# Antibody Substitutions against a Ketohydroxyglutarate Aldolase

The target is ketohydroxyglutarate aldolase from Actinomycetes; the sequence shown may be one domain of it. The binder is an antibody Fv, a heavy and a light variable domain. All structures and binding effects described here are computed predictions, and none has been measured.

Target sequence: MTSPGERPVGWIVTVDEERTARLDEVVAELQAAGLRVNRVLTSLGMVHGRATEEQLEALRSVDGVVSVDREQEHRISPPDAEVQ

Starting design: VH: EVQLQQSGAELARPGASVKLSCKASGYTFTSHSIQWVKQRPGQGLEWIGAIFPGSGETRYIQNFKGKATLTADKSSSTAYMQLSSLASEDSAVYYCARDTILDGVLVIYYWGQGTSVTVSS VL: DIVMTQSPASLSMAIGEKVTIRCITSTDGLIGANWYQQKPGEPPKLLISENGILAPGVPSRFSSSGYGTDFVFTIENMLSEDVADYYCLQSYNYPRTFGGGTKLEIK

A model of the two together, with the target as the first chain:
């Protein structure tokens, strides 16, 4: 069992449009800061990944990052299950 | 073109250390991790660790903590792996490799040709 | 650490037959495994990324699939040039981990 701040959750990282030509560099720095990269949306300048809430400030501090936003949950549970 | 040029074969005695190099060209050295992989003769691939040259951050699999030390020199675009306290089980080919973003996912894609290390008494 | 259990360890197939190799991961949440081919004296070569996309230049007889913790690599219509060792690799978390490998030979 992990503490709430130690559980990885989904994040969407938005990269400065002027830095998208060097998106690889920003992605490398995000990985070094602890982001487990799931998908890089190169044309949108967005990086989807997982990290703990404790890592949030490190991710925001990466040069070229405009925002780091919690990824919306997309799963819909059956009627007899808890909604997440 | 992306190239990873690895240093030449090493012959070493038990207990010694060797430092392997991996010179990167054809891209911005700080834009990608360099990952290291071991393969003993006739055996499978073992991931050792990775270095992110921009920050100097490293990742290691537990078995290689204390055995391998990963460094990078940005001025020469060269990554290094030092292997310490060499023993016969360290005799292997060691690869460096680089990731890339391929269709939106990070994958290890570019490989050096490998460096053979032979530990003998 | 995530364990990738690859099977079989070796496989002999005739030309034209279908090759199937599996990797089972110790952790759920992976979208897939990365698949590598290695021929004697050469470094590994990426064939298929974890999202199932073929690497540049890789022919369409190679494919992958998987659900949950079970990942499958397939060669349709085996050719003699497919004789090699094959490895899965997880990229879900650090440290990265390879499966144990599969030696593919002609029957």
């Amino acid at each position: 069992m992990t503490s709430p701040g130690e559980r990885p959750v989904g994040w969407i990282v938005t990269v400065d449009e002027e830095r998208t030509a060097r998106l690889d560099e920003v992605v490398a720095e995000l990985q070094a800061a602890g982001l487990r990269v799931n998908r890089v949306l190169t044309s949108l300048g967005m990086v989807h990944g997982r990290a703990t809430e404790e890592q949030l400030e490190a991710l925001r501090s990466v040069d070229g990052v405009v925002s780091v936003d919690r990824e919306q949950e997309h799963r819909i549970s059956p009627p007899d299950a808890e909604v997440q | 073109e992306v190239q990873l040029q690895q240093s030449g074969a090493e012959l070493a005695r038990p207990g010694a250390s060797v430092k392997l190099s991996c010179k990167a060209s054809g891209y911005t050295f700080t834009s990608h991790s360099i990952q290291w992989v071991k393969q003993r003769p006739g055996q499978g691939l073992e991931w050792i660790g990775a270095i992110f040259p921009g920050s100097g951050e490293t990742r290691y699999i537990q078995n290689f903590k204390g055995k391998a030390t990963l460094t990078a020199d940005k001025s020469s675009s060269t990554a290094y792996m030092q292997l310490s306290s060499l023993a016969s089980e360290d005799s292997a080919v060691y690869y460096c490799a680089r990731d890339t973003i391929l269709d939106g996912v990070l994958v290890i894609y570019y490989w050096g040709q490998g460096t053979s290390v032979t530990v003998s008494s | 650490d995530i364990v990738m259990t690859q099977s079989p360890a070796s496989l002999s197939m005739a030309i034209g037959e279908k090759v199937t190799i599996r990797c089972i991961t110790s952790t759920d949440g992976l979208i897939g495994a990365n698949w590598y081919q290695q021929k004697p004296g050469e470094p590994p070569k990426l064939l298929i990324s974890e999202n199932g996309i073929l690497a540049p230049g890789v022919p369409s007889r190679f494919s992958s699939s998987g659900y949950g913790t079970d990942f499958v690599f397939t060669i349709e219509n085996m050719l003699s040039e497919d004789v090699a060792d094959y490895y899965c690799l997880q990229s879900y978390n650090y440290p990265r981990t390879f499966g144990g490998g599969t030696k593919l030979e002609i029957k």

Residues are numbered sequentially along each chain shown.

The starting design sits across a target helix (Asp24 to Ala32) and the neighboring strand (Arg36 to Leu41). Over the helix, heavy Ser31 rests against target Asp24 and Glu25, while heavy His32 hydrogen-bonds to Asp24. Heavy Phe52 covers target Gln31 and Ala32, heavy Glu57 touches Ala32, and the heavy Arg59 side chain hydrogen-bonds to the backbone of Gln31 and Ala32.

CDR-H3 reaches the strand. Heavy Ile101 lies against target Val40, heavy Gly104 pairs with Val40 backbone to backbone, and heavy Leu106 contacts Val27, Gln31 and Val37. From the light chain, Tyr92 and Asn93 lean on target Arg36.

Each trial below changes one residue of the template, the best design so far. A substitution joins the template only if the prediction improves.

## Heavy Glu57→Val

Heavy Glu57 lies in CDR-H2, above the end of the target helix. What happens if this charged side chain becomes a short, greasy one?

The substitution is predicted to be severely damaging, so the starting design remains the template. Val57 still touches target Ala32, as Glu57 does. Elsewhere, light Tyr92 gains a hydrogen bond to Arg50, but heavy His32 loses its hydrogen bond to Asp24 and heavy Leu106 leaves Val27. Those losses may contribute; the contact at position 57 itself does not explain the result.

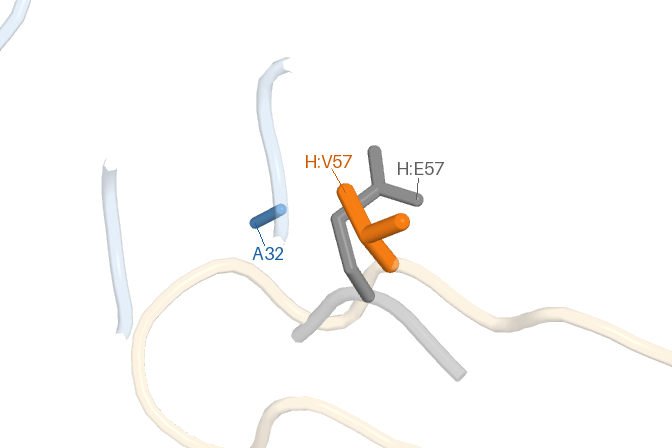
Heavy Glu57→Val, with the old side chain in gray, the new one in orange and target Ala32 in blue. Each close-up shows one of several predicted models, with close polar atoms joined by dashes; the text goes by what most predictions agree on, which may be fewer bonds.

## Light Tyr92→Arg

Light Tyr92 is in CDR-L3, facing the target strand. Can a long, positively charged side chain replace the aromatic ring?

It is predicted to destabilize the complex strongly, and the template stays as it is. Tyr92 rests on target Arg36; with Arg92, the model gives no placement that can be trusted, so no new contacts can be read. A likely reason is that a second positive charge is unwelcome beside Arg36.

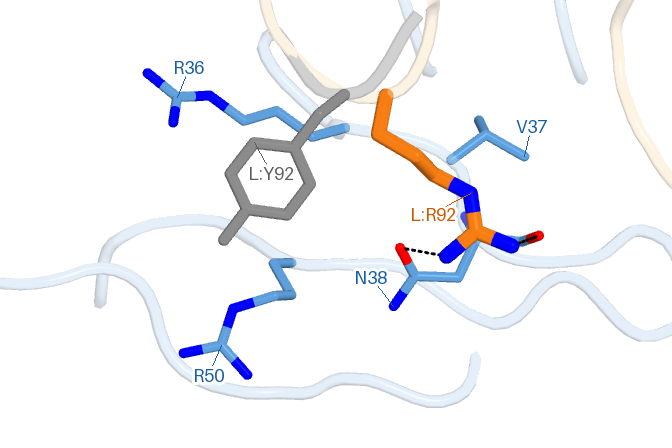
Light Tyr92→Arg, with target Arg36, Val37, Asn38 and Arg50.

## Heavy Arg59→Trp

Heavy Arg59, in CDR-H2, offers both charge and hydrogen-bonding groups. Would a broad aromatic side chain serve as well?

A large loss is predicted here too, and Arg59 is kept. Its side chain hydrogen-bonds to the backbone of target Gln31 and Ala32, near the end of the helix. The Trp59 model is too uncertain to show what replaces those bonds. Trp is bulkier and has far less hydrogen-bonding capacity, which probably makes it a poor substitute.

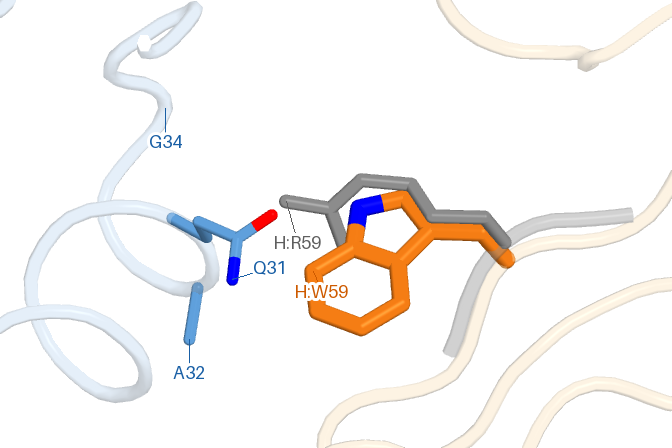
Heavy Arg59→Trp, the variant laid onto the earlier design's pose, with target Gln31, Ala32 and Gly34.

## Heavy Gly104→Glu

Heavy Gly104 sits in CDR-H3 and has no side chain. What does adding a long, acidic one do beside the target strand?

This substitution is predicted to be advantageous, and Glu104 enters the template. The backbone pairing with target Val40 survives, and the new side chain also lies against Val40 and Leu41. In exchange, heavy Leu106 gives up Val27 and light Tyr92 gives up Arg36. The added contact along the strand plausibly outweighs these losses.

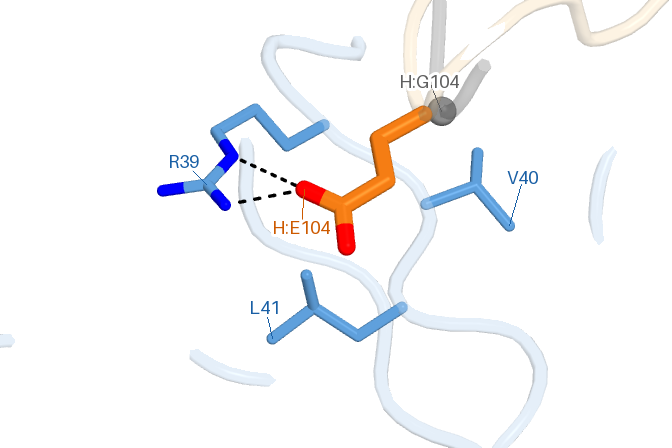
Heavy Gly104→Glu, with target Arg39, Val40 and Leu41.

## Light Tyr92→Glu

In the template with heavy Glu104, light Tyr92 is tried again, this time with a negative charge. Does an acid suit this part of the target, where arginines are close by?

It is predicted to be damaging, and Tyr92 stays. In the current template, Tyr92 packs on target Arg50 and its backbone hydrogen-bonds to the same residue. Glu92 hydrogen-bonds to Asn38 instead, and both Arg50 contacts disappear. Since Arg and Glu both fail here, charge alone cannot be the whole story; the tyrosine's aromatic surface probably matters.

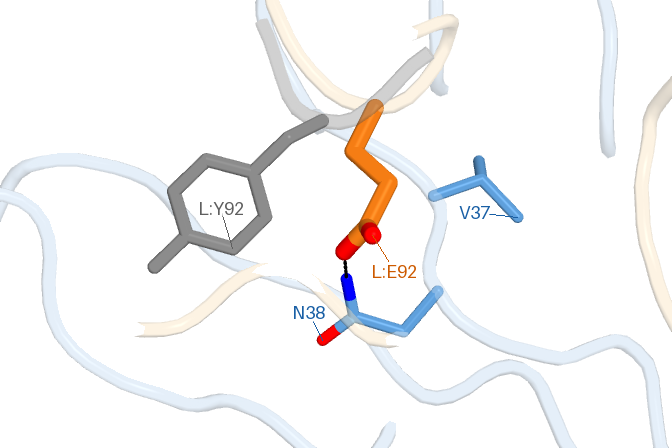
Light Tyr92→Glu, the old binder laid onto the new pose, with target Val37 and Asn38.

## Heavy Glu104→Trp

Heavy Glu104 now lies along the target strand. Could a large aromatic side chain cover that strand instead?

The prediction is a severe destabilization of the complex, so Glu104 remains. Glu104 combines backbone pairing to target Val40 with side-chain contact on Val40 and Leu41. With Trp104, the modelled arrangement is too unsure to interpret. Trp is much bulkier than Glu and carries no charge, and either difference could be at fault.

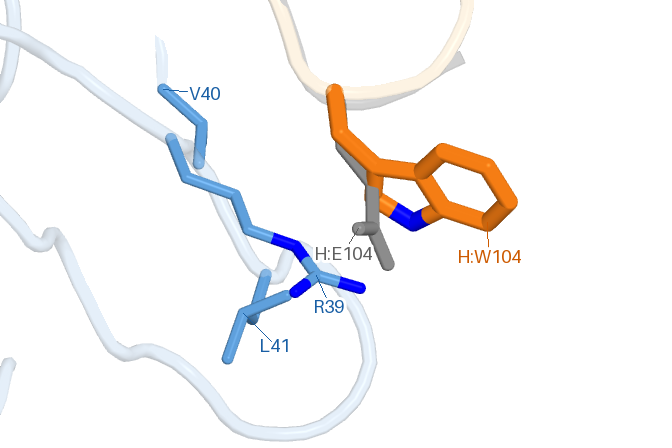
Heavy Glu104→Trp, with target Arg39, Val40 and Leu41.

## Heavy Glu57→Met

Met is close to Glu in length but has no charge. Can it stand in at heavy position 57?

The substitution is predicted to be damaging, and the template keeps Glu57. The whole binder shifts: Met57 touches target Glu29 rather than Ala32, and heavy Phe52 moves from Gln31 and Ala32 to Asp24, Glu25 and Ala28. Heavy His32 also loses its packing on Asp24. Similar length is evidently not enough, which suggests that Glu57's charge helps.

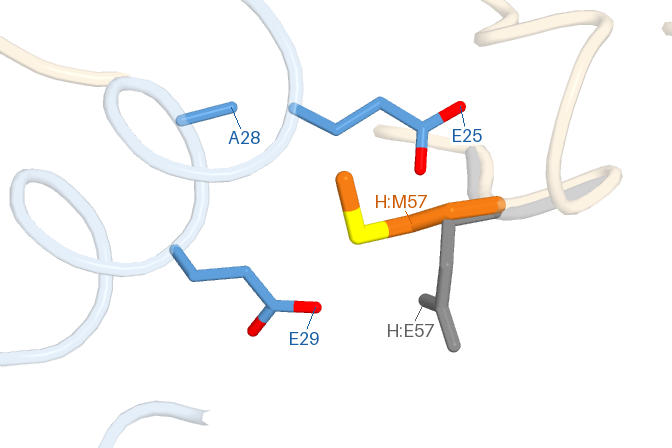
Heavy Glu57→Met, the old binder laid onto the new pose, with target Glu25, Ala28 and Glu29.

## Heavy Glu57→Asp

Asp keeps the negative charge of Glu57 but is one carbon shorter. Is the charge sufficient on its own?

It is predicted to be strongly damaging, and Glu57 stays in the template. Only a marginal contact with target Ala32 is left, although light Tyr92 regains packing on Arg36. The shorter side chain probably reaches too little of the helix end. Taken with Met57, this suggests that position 57 needs both length and charge.

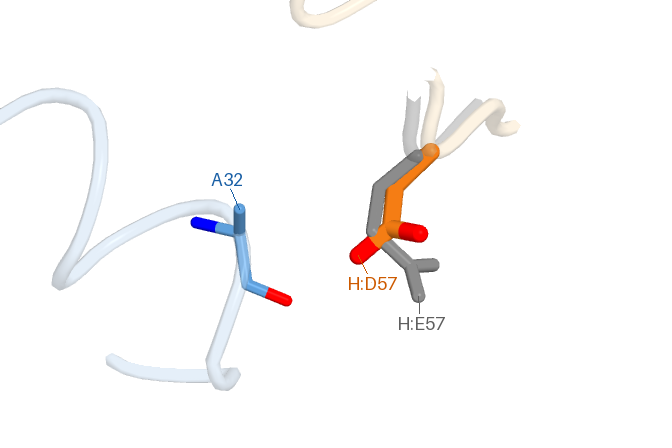
Heavy Glu57→Asp, with target Ala32.

## Heavy Phe52→Tyr

Heavy Phe52, in CDR-H2, is a neighbor of the target helix. What does one added hydroxyl group change?

The complex is predicted to be destabilized, and Phe52 is retained. Tyr52 covers the same target residues, Gln31 and Ala32, but the hydrogen bond between light Tyr94 and Gln31 is lost. The ring contact is thus preserved while a neighboring interaction fails. Perhaps the extra polar group disturbs a snug, mostly greasy contact.

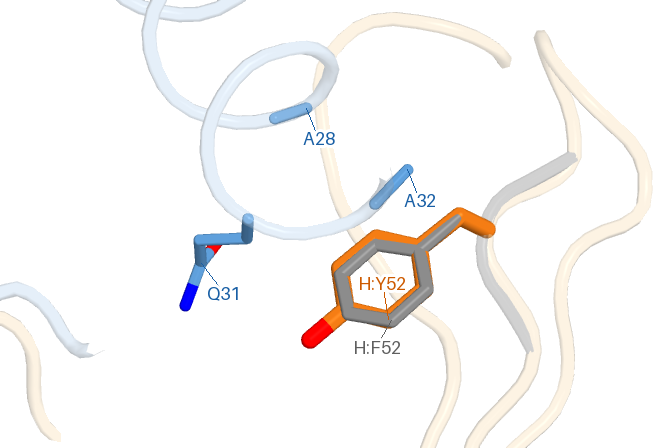
Heavy Phe52→Tyr, the old binder laid onto the new pose, with target Ala28, Gln31 and Ala32.

## Heavy Ser55→Ile

Heavy Ser55 is a small, polar CDR-H2 residue. Would a larger, greasy side chain make better use of the spot?

Ile55 is predicted to be severely damaging, so Ser55 is left in place. In the template, Ser55 makes only a glancing contact with target Ala32. The Ile55 complex cannot be modelled with confidence, so its contacts remain unknown. A branched side chain may simply be too large where the loop runs close to the helix.

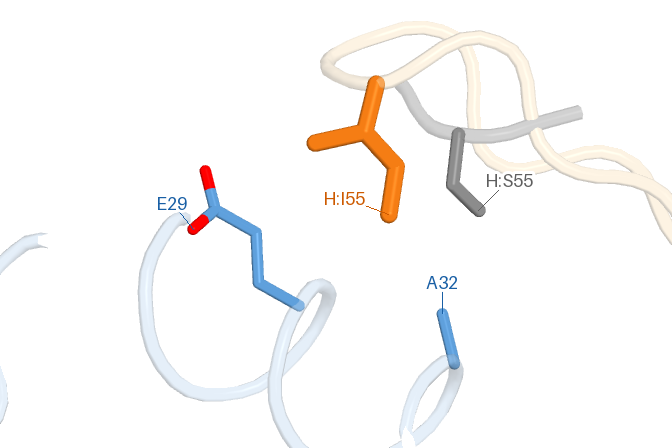
Heavy Ser55→Ile, with target Glu29 and Ala32.

## Heavy Glu57→Ile

Ile offers heavy position 57 more greasy surface than Val does. Does that extra surface compensate for the missing charge?

The prediction is again a damaging one, and Glu57 is kept. Ile57 touches target Ala32 just as Glu57 does, so the contacts show no reason for the loss. The missing charge is a possible cause, in line with the result for Met57.

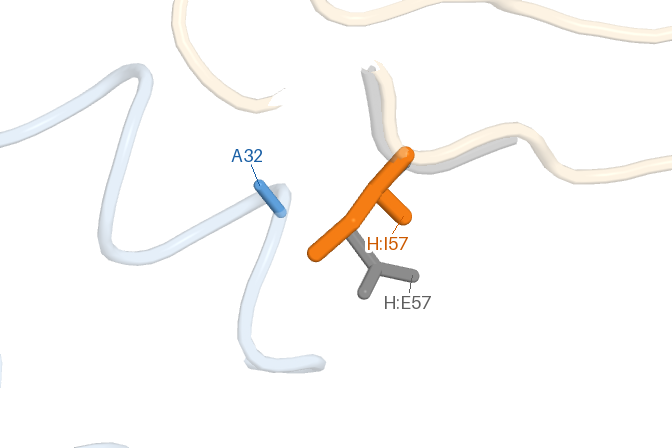
Heavy Glu57→Ile, the old binder laid onto the new pose, with target Ala32.

## Light Tyr94→Leu

Light Tyr94 is in CDR-L3, near the target helix. Can a greasy side chain without a hydroxyl group take over?

Leu94 is predicted to destabilize the complex, and the template does not change. Tyr94 hydrogen-bonds to target Gln31; Leu94 finds no lasting partner on the target. Heavy Arg59 also loses its hydrogen bond to the Gln31 backbone. Leu's side chain cannot form hydrogen bonds, which plausibly leaves polar Gln31 poorly satisfied.

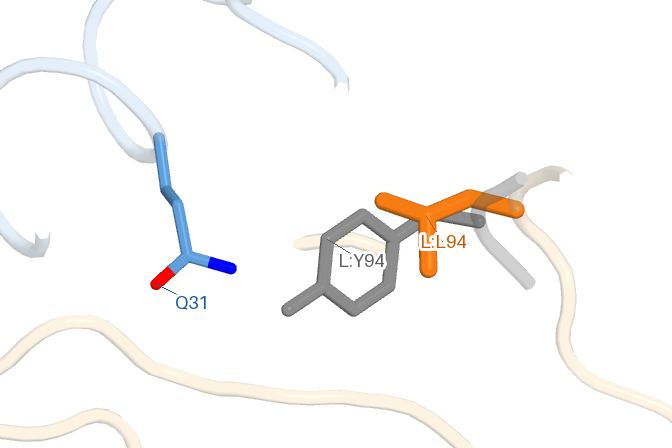
Light Tyr94→Leu, with target Gln31.

## Heavy Glu57→Val, with heavy Glu104 present

This substitution was first tried on the starting design. Does it fare differently now that the template carries heavy Glu104?

It is still predicted to be damaging, though less drastically than before, and Glu57 remains. Val57 keeps the contact with target Ala32, and no other change appears. The contacts therefore do not account for the loss, but the result agrees with those for Ile57 and Met57: uncharged side chains do poorly here.

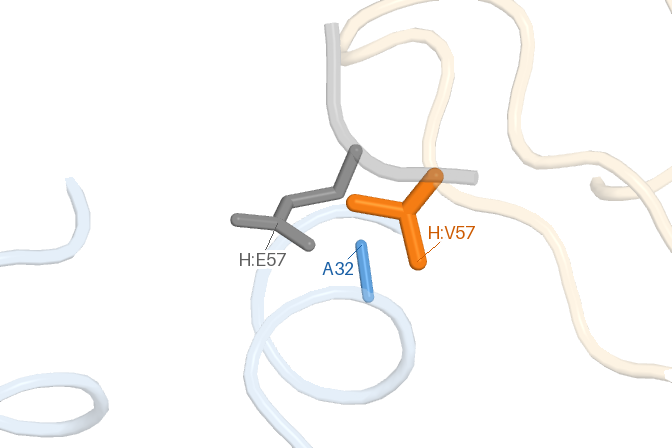
Heavy Glu57→Val in the template with heavy Glu104, with target Ala32.

## Heavy Ser55→Phe

Phe is larger still than Ile, and flat. Can heavy position 55 use an aromatic ring against the helix?

The substitution is predicted to be severely damaging, and Ser55 stays. This happens even though Phe55 gains contact with target Ala28, Glu29 and Ala32, where Ser55 only grazes Ala32. More contact does not mean better predicted binding. As with Ile55, crowding is the likeliest explanation.

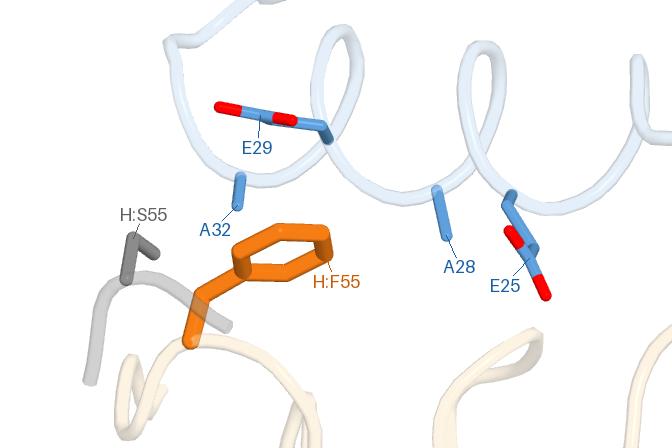
Heavy Ser55→Phe, with target Glu25, Ala28, Glu29 and Ala32.

## Heavy Glu104→Asp

Asp retains the acid at heavy position 104 on a shorter side chain. Is the longer reach of Glu important?

Shortening the side chain is predicted to be damaging, and Glu104 remains in the template. Asp104 keeps both the backbone pairing with target Val40 and the packing on Val40 and Leu41, so the listed contacts do not separate the two. The shorter reach may place the charge less well.

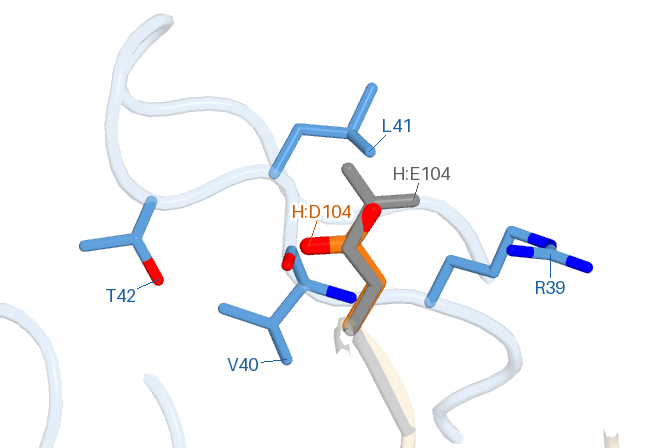
Heavy Glu104→Asp, the old binder laid onto the new pose, with target Arg39, Val40, Leu41 and Thr42.

## Light Asn93→Asp

Light Asn93, in CDR-L3, is neutral and polar. What does a negative charge of nearly the same size do there?

It is predicted to stabilize the complex, and Asp93 joins the template. Asn93 hydrogen-bonds to target Arg36 and Arg50; Asp93 forms a salt bridge with Arg36 instead. Opposite charges attract, so an acid is a natural partner for this arginine, and the gain seems to outweigh the loss of the Arg50 hydrogen bond.

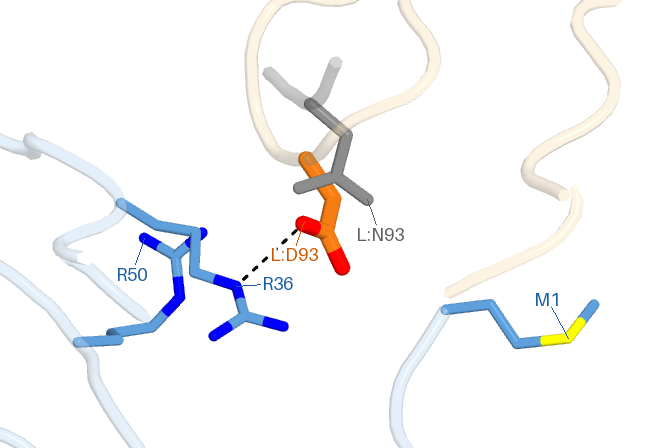
Light Asn93→Asp, with target Met1, Arg36 and Arg50.

## The final design

The best design carries two substitutions, heavy Gly104→Glu and light Asn93→Asp, and is predicted to bind better than the starting design. The model of its interface is confident. Glu104 now also forms a salt bridge with target Arg39, alongside that of Asp93 with Arg36.

Final design: VH: EVQLQQSGAELARPGASVKLSCKASGYTFTSHSIQWVKQRPGQGLEWIGAIFPGSGETRYIQNFKGKATLTADKSSSTAYMQLSSLASEDSAVYYCARDTILDEVLVIYYWGQGTSVTVSS VL: DIVMTQSPASLSMAIGEKVTIRCITSTDGLIGANWYQQKPGEPPKLLISENGILAPGVPSRFSSSGYGTDFVFTIENMLSEDVADYYCLQSYDYPRTFGGGTKLEIK

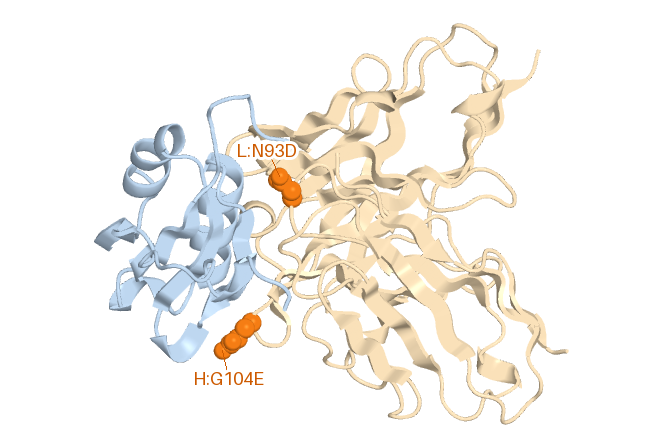
The whole final complex, with the target in pale blue, the binder in pale orange and the side chains that differ from the start as orange spheres.

## What this target wants from a binder

Along the strand, the predictions favor acids facing arginines, but only at suitable positions. Heavy 104 favors Glu, with Asp too short and Trp unsuitable; light 93 favors Asp over Asn. Light 92 is different: it favors Tyr, and both Arg and Glu do worse there.

Over the helix, heavy 57 favors Glu. Val, Ile and Met lack its charge, and Asp lacks its length, though contacts alone do not fully explain the preference. Heavy 52 favors the plain ring of Phe over Tyr. Heavy 55 favors a small residue such as Ser, since both Ile and Phe are predicted to do great harm.

Hydrogen bonds to target Gln31 also appear worth keeping. Heavy Arg59 and light Tyr94 supply them, although only one replacement was tried at each. Heavy Ser31, His32, Ile101 and Leu106 contact the target too, but were never varied, so their importance remains untested.

Overall, the predictions favor matching charge and length to each position, and avoiding bulk where the loop lies close to the helix. They also warn against judging a substitution by contact alone: Phe55 gains contact and still fares far worse.